A tyrosine on a β-strand lies at the heart of this site on the target, a PqqD family protein from a Gemmatimonadaceae bacterium. A 91-residue minibinder meets it with its first strand and third helix. All structures and binding effects here are computed, not measured.

Target sequence: MPLPIPHPDVIARALPDGSVLFHSSTEVYFGLNETGTLIWNALAEGAGSEEALTAAVLTRWPDASAGDVSCHVRELLADLSAEGLVVDPEAGVLRR

Starting binder: HLLRKYKGKPTFKNLPESPEMKKYIEEEVAKARKEIEKLIEELEKQGASEEEIYRAVLEVKLEMYVKIYKKAKEIAEASGEDEEWLFRRRR

Predicted structure:
Amino acid sequence: MPLPIPHPDVIARALPDGSVLFHSSTEVYFGLNETGTLIWNALAEGAGSEEALTAAVLTRWPDASAGDVSCHVRELLADLSAEGLVVDPEAGVLRR
Amino acid sequence: HLLRKYKGKPTFKNLPESPEMKKYIEEEVAKARKEIEKLIEELEKQGASEEEIYRAVLEVKLEMYVKIYKKAKEIAEASGEDEEWLFRRRR
């Protein structure tokens, strides 16, 4: 299944230990910790699968449980979708 | 005119739900709104474009959020709760 991409109206800004996603059209602010930031950056760079996201997290934190990481990746993706912070790749391309 | 367009109601996700956090958010939002009002007035006097005003206002909003985020981390740590945004540290 293809991963979503960042919504074009979402702006990400770095924080000391994480980042903030700001949806400029809805004025939603969504905070990310360091792990969430890594996942978001991978989405923005075109990560192809949830497995790639899980692997990226485990590379950075190799002592983490792969099952826990996989579960958290799915939960974050669901949360981002629920808040309108990501879109299907086809929908994001159609905005011109 | 333009001031009304920038007086939206912000929604903050993934933050502690406590009276201290709510009060801090209210204070910082109020400060940012006042700063934004002054900024828009000054930029309009200078003949700034709508896009330039939008970008300047955006920066004020993001700076506001940085303060709110830092406060949220302080509150979570003081309460003994790790941040639960994605992962808890395990020992």

Each variant is built from, and compared with, the best design so far, called the template. Replaced positions always belong to the binder.

Would you expect V to E at position 66, with D to E at position 82, to loosen the binder's hold?

Result: No, the predicted hold tightens, and this becomes the template. Helix residue 66 still rests against target L15, while loop residue 82 makes no lasting contact. Binder Y65 trades a hydrogen bond to target G31 for packing against L15, and binder Y69 bonds to target D17's backbone. The benefit may be indirect, and neither replacement can be credited alone.

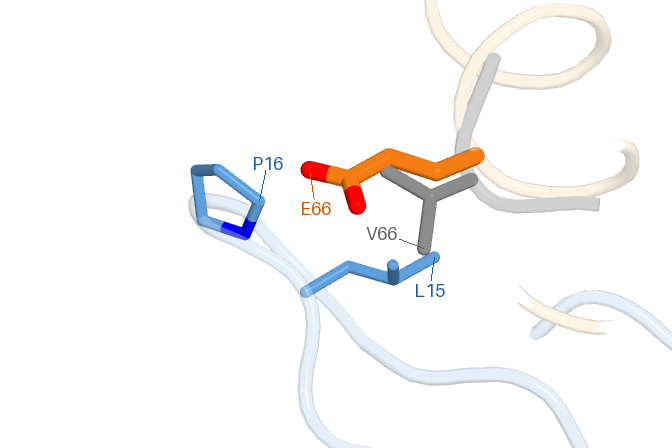
V to E at position 66, old side chain gray and new orange, with target L15 and P16 in blue. Throughout, dashed lines are the polar contacts of just the one model drawn; only those that persist from model to model count as bonds in the text.

Briefly: F to W at position 87 and binding?

Result: A predicted improvement, which is carried forward. This loop residue only grazes the target, at N33 before and G31 after, so the contacts do not explain the gain.

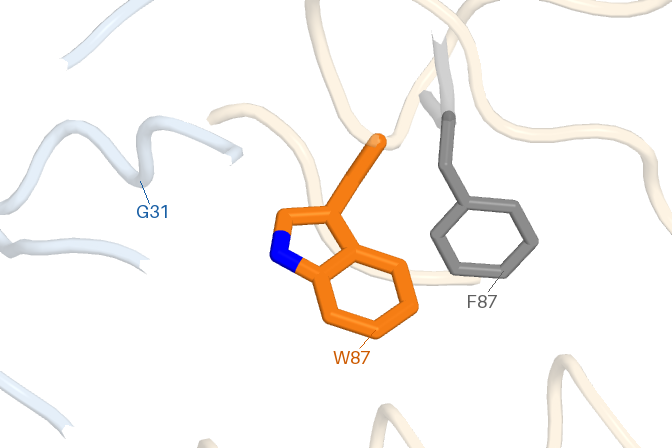
F to W at position 87 near target G31, with the old binder overlaid on the new pose.

What is the expected affinity change for Y to G at position 65 with L to F at position 86?

Result: An increase, and both join the template. In the helix, glycine gives up tyrosine's packing against target L15, V20 and Y29. In the loop, F86 extends leucine's contact with target L32 to G31 and N33, adding a backbone hydrogen bond to N33. The pose shifts, perhaps because glycine makes room, and binder W87 now lies against the target's helices.

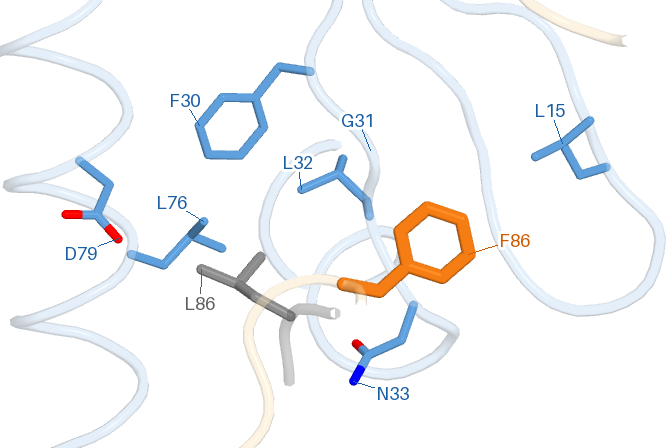
L to F at position 86, with target G31, L32 and N33.

How does the variant with E to L at position 66 bind, compared with the template?

Result: About equally in the prediction, so the template stays. Leucine loses the salt bridge to target R13 but still touches R13 and L15, suggesting that the charge is dispensable.

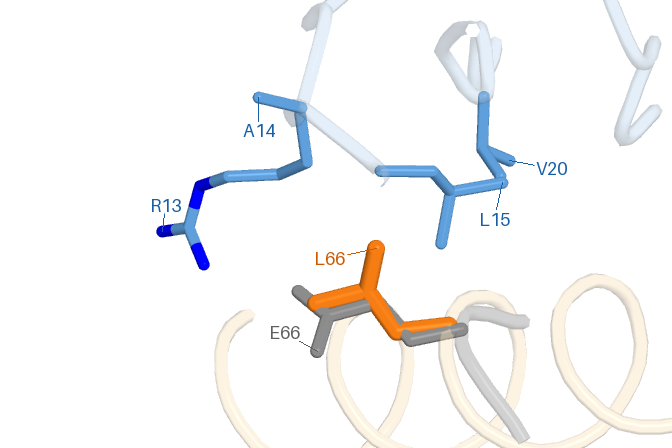
E to L at position 66, with target R13 and L15.

Before K to E at position 13 and Y to M at position 69 go on the order sheet, do they hurt binding?

Result: Yes, predicted binding suffers badly. Strand residue 13 keeps its backbone pairing, but its salt bridge to target E83 becomes a meeting of like charges. In the helix, methionine loses tyrosine's packing and hydrogen bond with target Y29. Either could contribute.

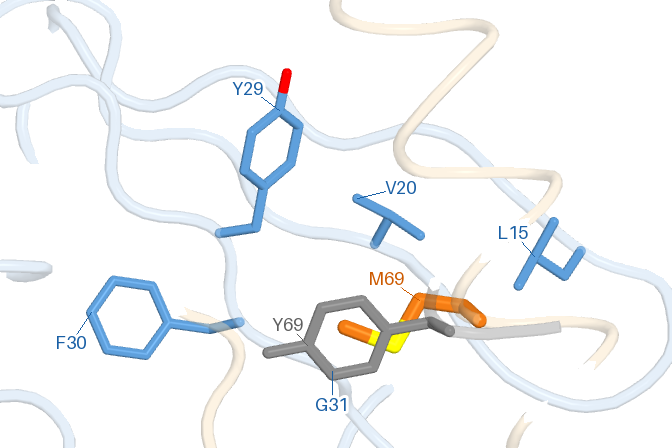
Y to M at position 69, with target V20, Y29 and F30.

Would R to A at position 89 loosen the hold?

Result: No, the modelled hold is essentially unchanged, and the template stays. Arginine has no steady partner in this loop, and alanine's new contact with target H72 brings no evident benefit.

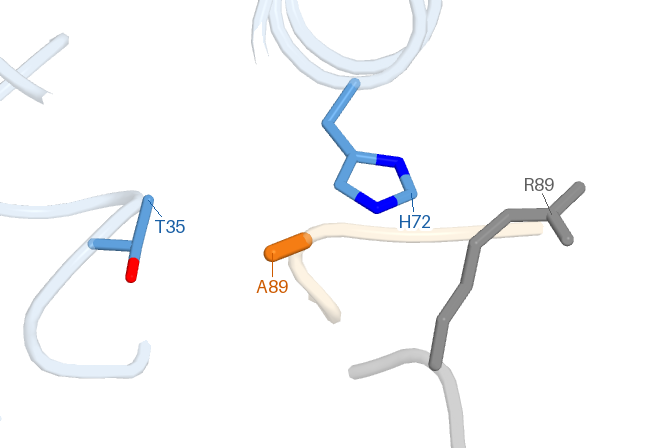
R to A at position 89 near target T35 and H72, with the old binder overlaid on the new pose.

Briefly: F to N at position 12, W to P at position 87, and binding?

Result: Greatly impaired, by prediction. Binder F12 covers target Y29, and W87 nestles among target T35, G36, I39, H72, E75 and L76. Neither smaller replacement holds a contact, and binder T11 and K13 lose backbone bonds as the pose shifts. Both rings may serve as anchors.

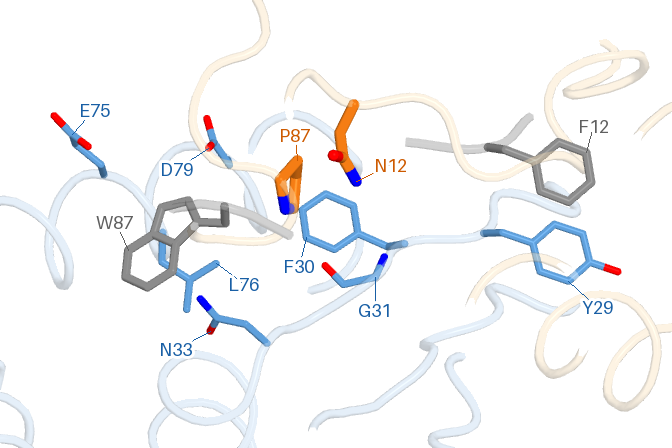
W to P at position 87 and F to N at position 12, with target Y29, E75 and L76.

What affinity change is expected for N to V at position 14 with F to I at position 86?

Result: A large decrease. Binder N14, just past the strand, touches target F30 and hydrogen-bonds to G31's backbone, which valine's side chain cannot do. Isoleucine removes the ring lying along target G31 to N33. The variant cannot be placed reliably, so its contacts are unknown.

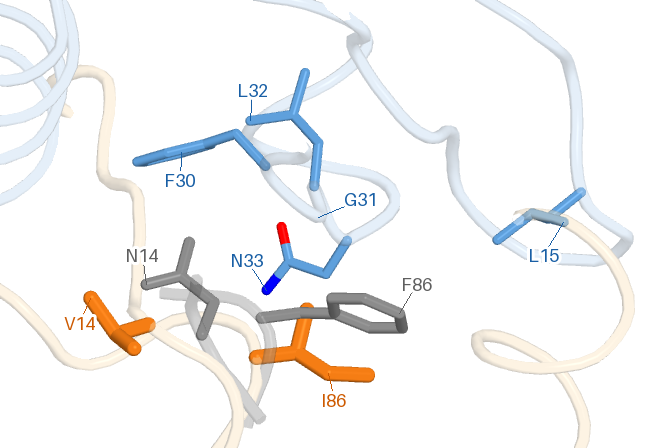
F to I at position 86 and N to V at position 14, overlaid on the earlier pose near target F30 to N33.

How does K to I at position 13, with F to A at position 86, compare with the template?

Result: It is predicted to bind far more weakly. The binder docks differently, with residue 13 pairing to target G31 instead of Y29 and losing its salt bridge to E83. A86 keeps none of phenylalanine's contacts.

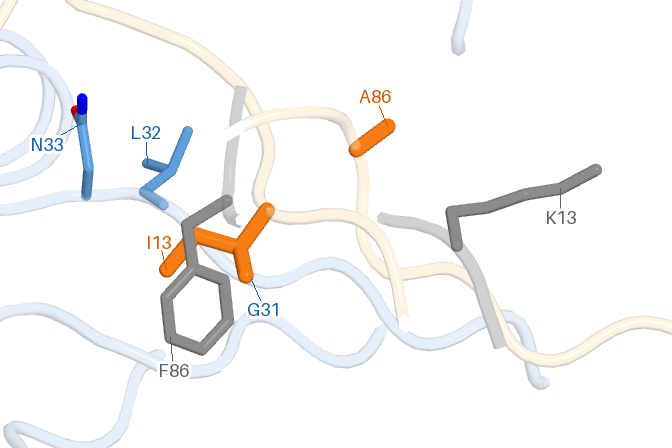
K to I at position 13 and F to A at position 86 near target G31 to N33, with the old binder overlaid on the new pose.

Before ordering K to S at position 13 with N to I at position 14, should we expect binding to suffer?

Result: Yes, the predicted loss is severe. Both positions let go of the target, giving up Y29, F30, G31 and E83. Binder T11 also loses its backbone bond to target E27, suggesting that the strand peels away.

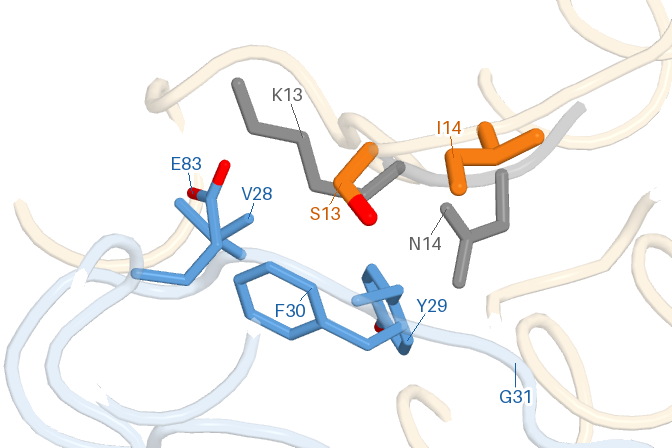
K to S at position 13 and N to I at position 14, with target Y29, F30 and E83.

Would T to W at position 11, with R to H at position 89, loosen the hold?

Result: Yes, the computed hold loosens sharply. Threonine, well suited to strands, pairs with the backbone of target E27 and Y29. Tryptophan instead settles on target H72 and L76 in a different pose, while binder H89 meets Y29. The new packing apparently cannot replace strand pairing.

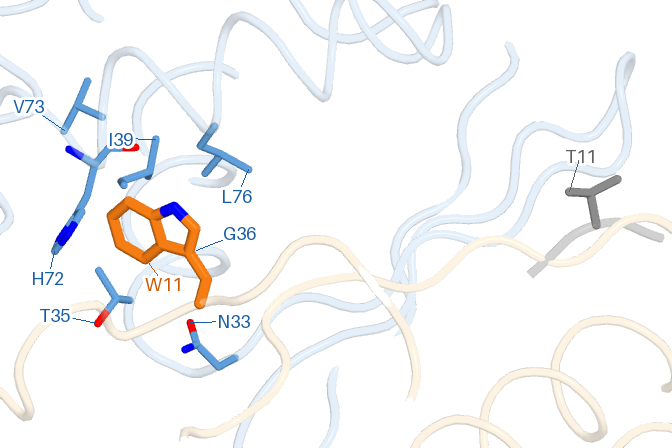
T to W at position 11 near target H72 and L76, with the old binder overlaid on the new pose.

Briefly: Y to P at position 69 and binding?

Result: A large predicted impairment. Tyrosine spans target V20, Y29, F30 and G31 and bonds to Y29's backbone, whereas proline reaches only L15 and V20. Lacking an amide hydrogen, proline may also distort the helix.

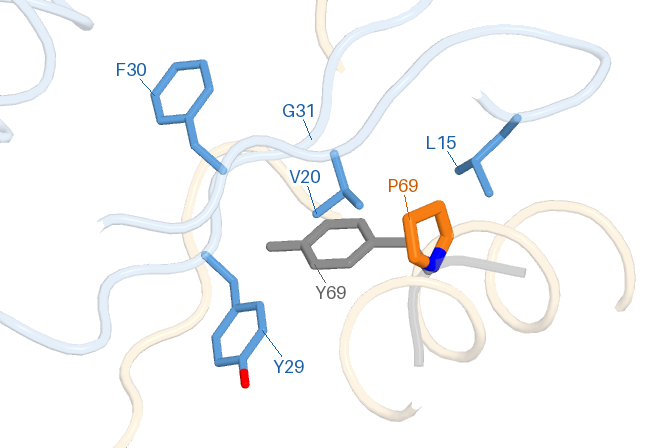
Y to P at position 69, with target L15, V20 and Y29.

What is the expected affinity change for T to W at position 11 with K to D at position 13?

Result: A steep decrease. Both strand positions lose their backbone pairing, although W11 touches target Y29, and binder N14 detaches too. Aspartate cannot replace lysine's salt bridge to target E83 and may be repelled.

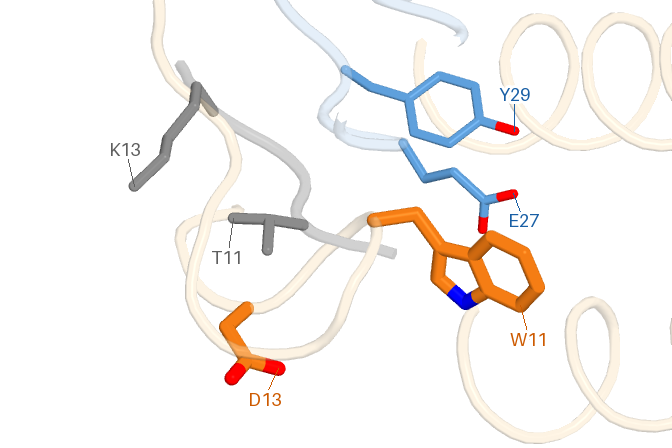
T to W at position 11 and K to D at position 13 near target E27 and Y29, with the old binder overlaid on the new pose.

How does the variant with L to W at position 58 and W to I at position 87 bind?

Result: Far more weakly than the template, as modelled. Helix residue 58 keeps target I11 but exchanges F22 for polar S24. Isoleucine retains only target T35 and L76 from tryptophan's broad footprint. Lost hydrophobic packing at either place could be responsible.

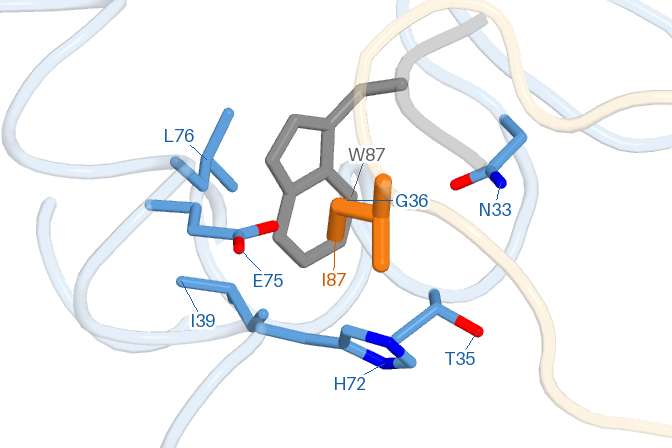
W to I at position 87, with target T35, I39, H72 and L76.

Before T replaces E at position 59 on the order sheet, does it hurt binding?

Result: No, it is predicted to be essentially neutral, and the template stays. The helix loses a salt bridge to target R13. Such pairs often add little when water competes for the charges.

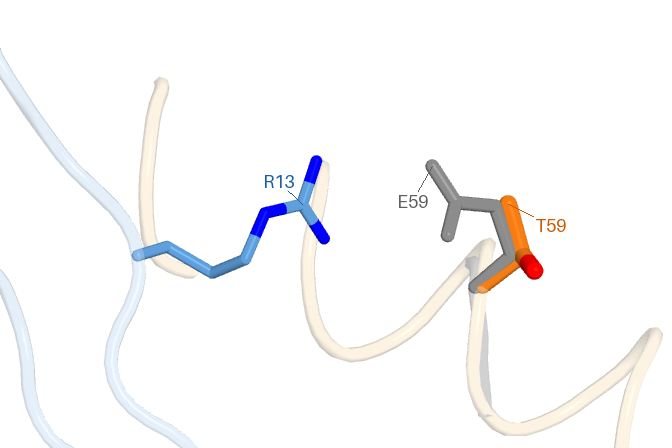
E to T at position 59, with target R13.

Would you expect L to W at position 58, with E to A at position 66, to loosen the hold?

Result: Yes, the predicted hold loosens. W58 keeps target I11 and F22 and adds S24, but alanine only brushes R13, L15 and V20. The pose shifts and binder W87 loses target L76. Added bulk at 58 or reduced packing at 66 could be the cause.

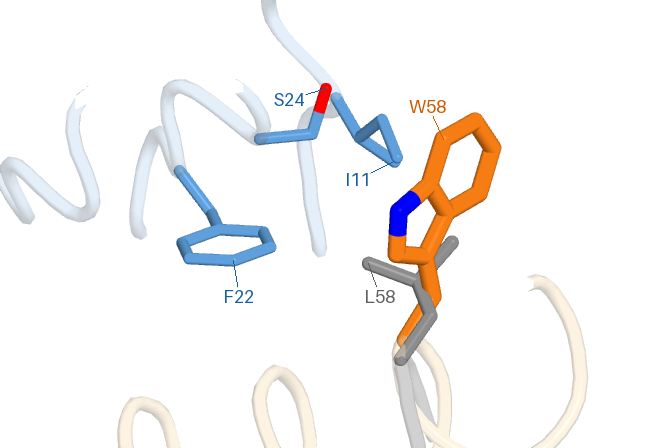
L to W at position 58, with target I11, F22 and S24.

Briefly: L to E at position 62 and binding?

Result: Predicted binding is much impaired. This helix leucine fits against target I11, R13 and F22, while glutamate merely skims I11 in a shifted pose. Despite the nearby arginine, the patch seems to need a nonpolar partner.

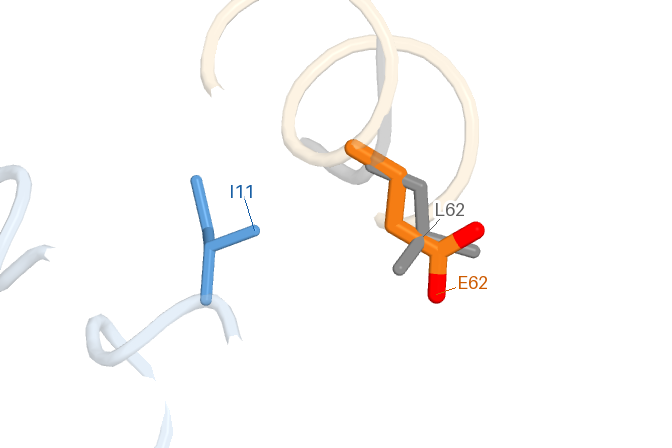
L to E at position 62 near target I11, with the old binder overlaid on the new pose.

What affinity change is expected for L to Y at position 58 with G to S at position 65?

Result: A large decrease. Tyrosine keeps target I11 but loses F22. Serine gains a backbone hydrogen bond with target Y29, while binder K61 loses its own. Extra bulk at either position may unseat the helix.

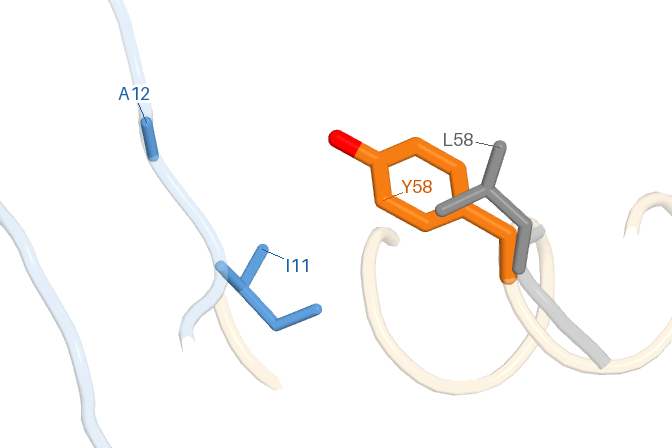
L to Y at position 58 near target I11 and A12, with the old binder overlaid on the new pose.

How does K to E at position 9, with K to R at position 70, compare with the template?

Result: Predicted binding is much the same, so neither is kept. Loop residue 9 hardly reaches target E27 with either charge. Helix residue 70 stays on target L15 and adds P16.

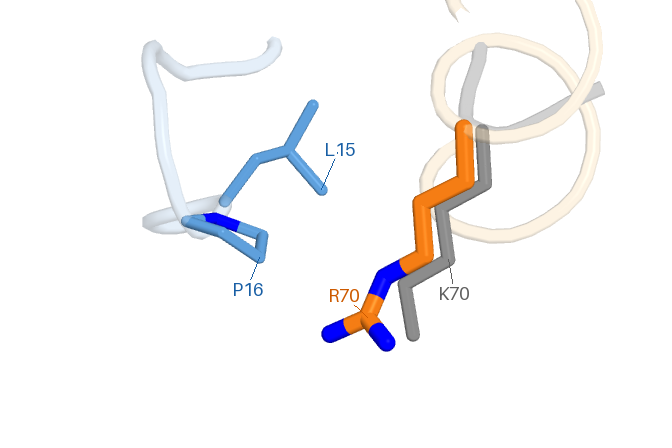
K to R at position 70, with target L15 and P16.

The best design overall carries G65, E66, E82, F86 and W87. It is predicted to bind far better than the starting binder, with a confidently modelled interface.

Final binder: HLLRKYKGKPTFKNLPESPEMKKYIEEEVAKARKEIEKLIEELEKQGASEEEIYRAVLEVKLEMGEKIYKKAKEIAEASGEEEEWFWRRRR

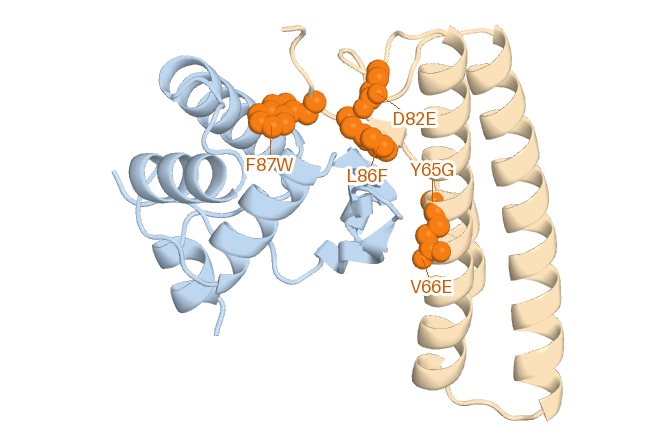
The final complex, target pale blue and binder pale orange, with side chains that differ from the start as orange spheres.

The predictions favor a binder strand that pairs with target E27 and Y29 through T11 and K13. Around that pairing, they favor a ring at 12 against target Y29, a positive charge at 13 facing target E83, and a hydrogen-bonding side chain at 14 for target G31, though these preferences are inferred from paired replacements.

Along the helix, they favor leucine at 62, and probably 58, against target I11 and F22, tyrosine at 69 across target V20 and Y29 to G31, and possibly glycine at 65. In the last loop, they favor tryptophan at 87 against the target's helices, and probably phenylalanine at 86 along target G31 to N33.

Either salt bridge to target R13 can be given up singly, and binder positions 9, 70 and 89 tolerate the replacements tried. The predictions argue against glutamate at 62 and proline at 69 and, less directly, against acids at 13, bulky rings at 11 or 58, and smaller side chains at 86 or 87.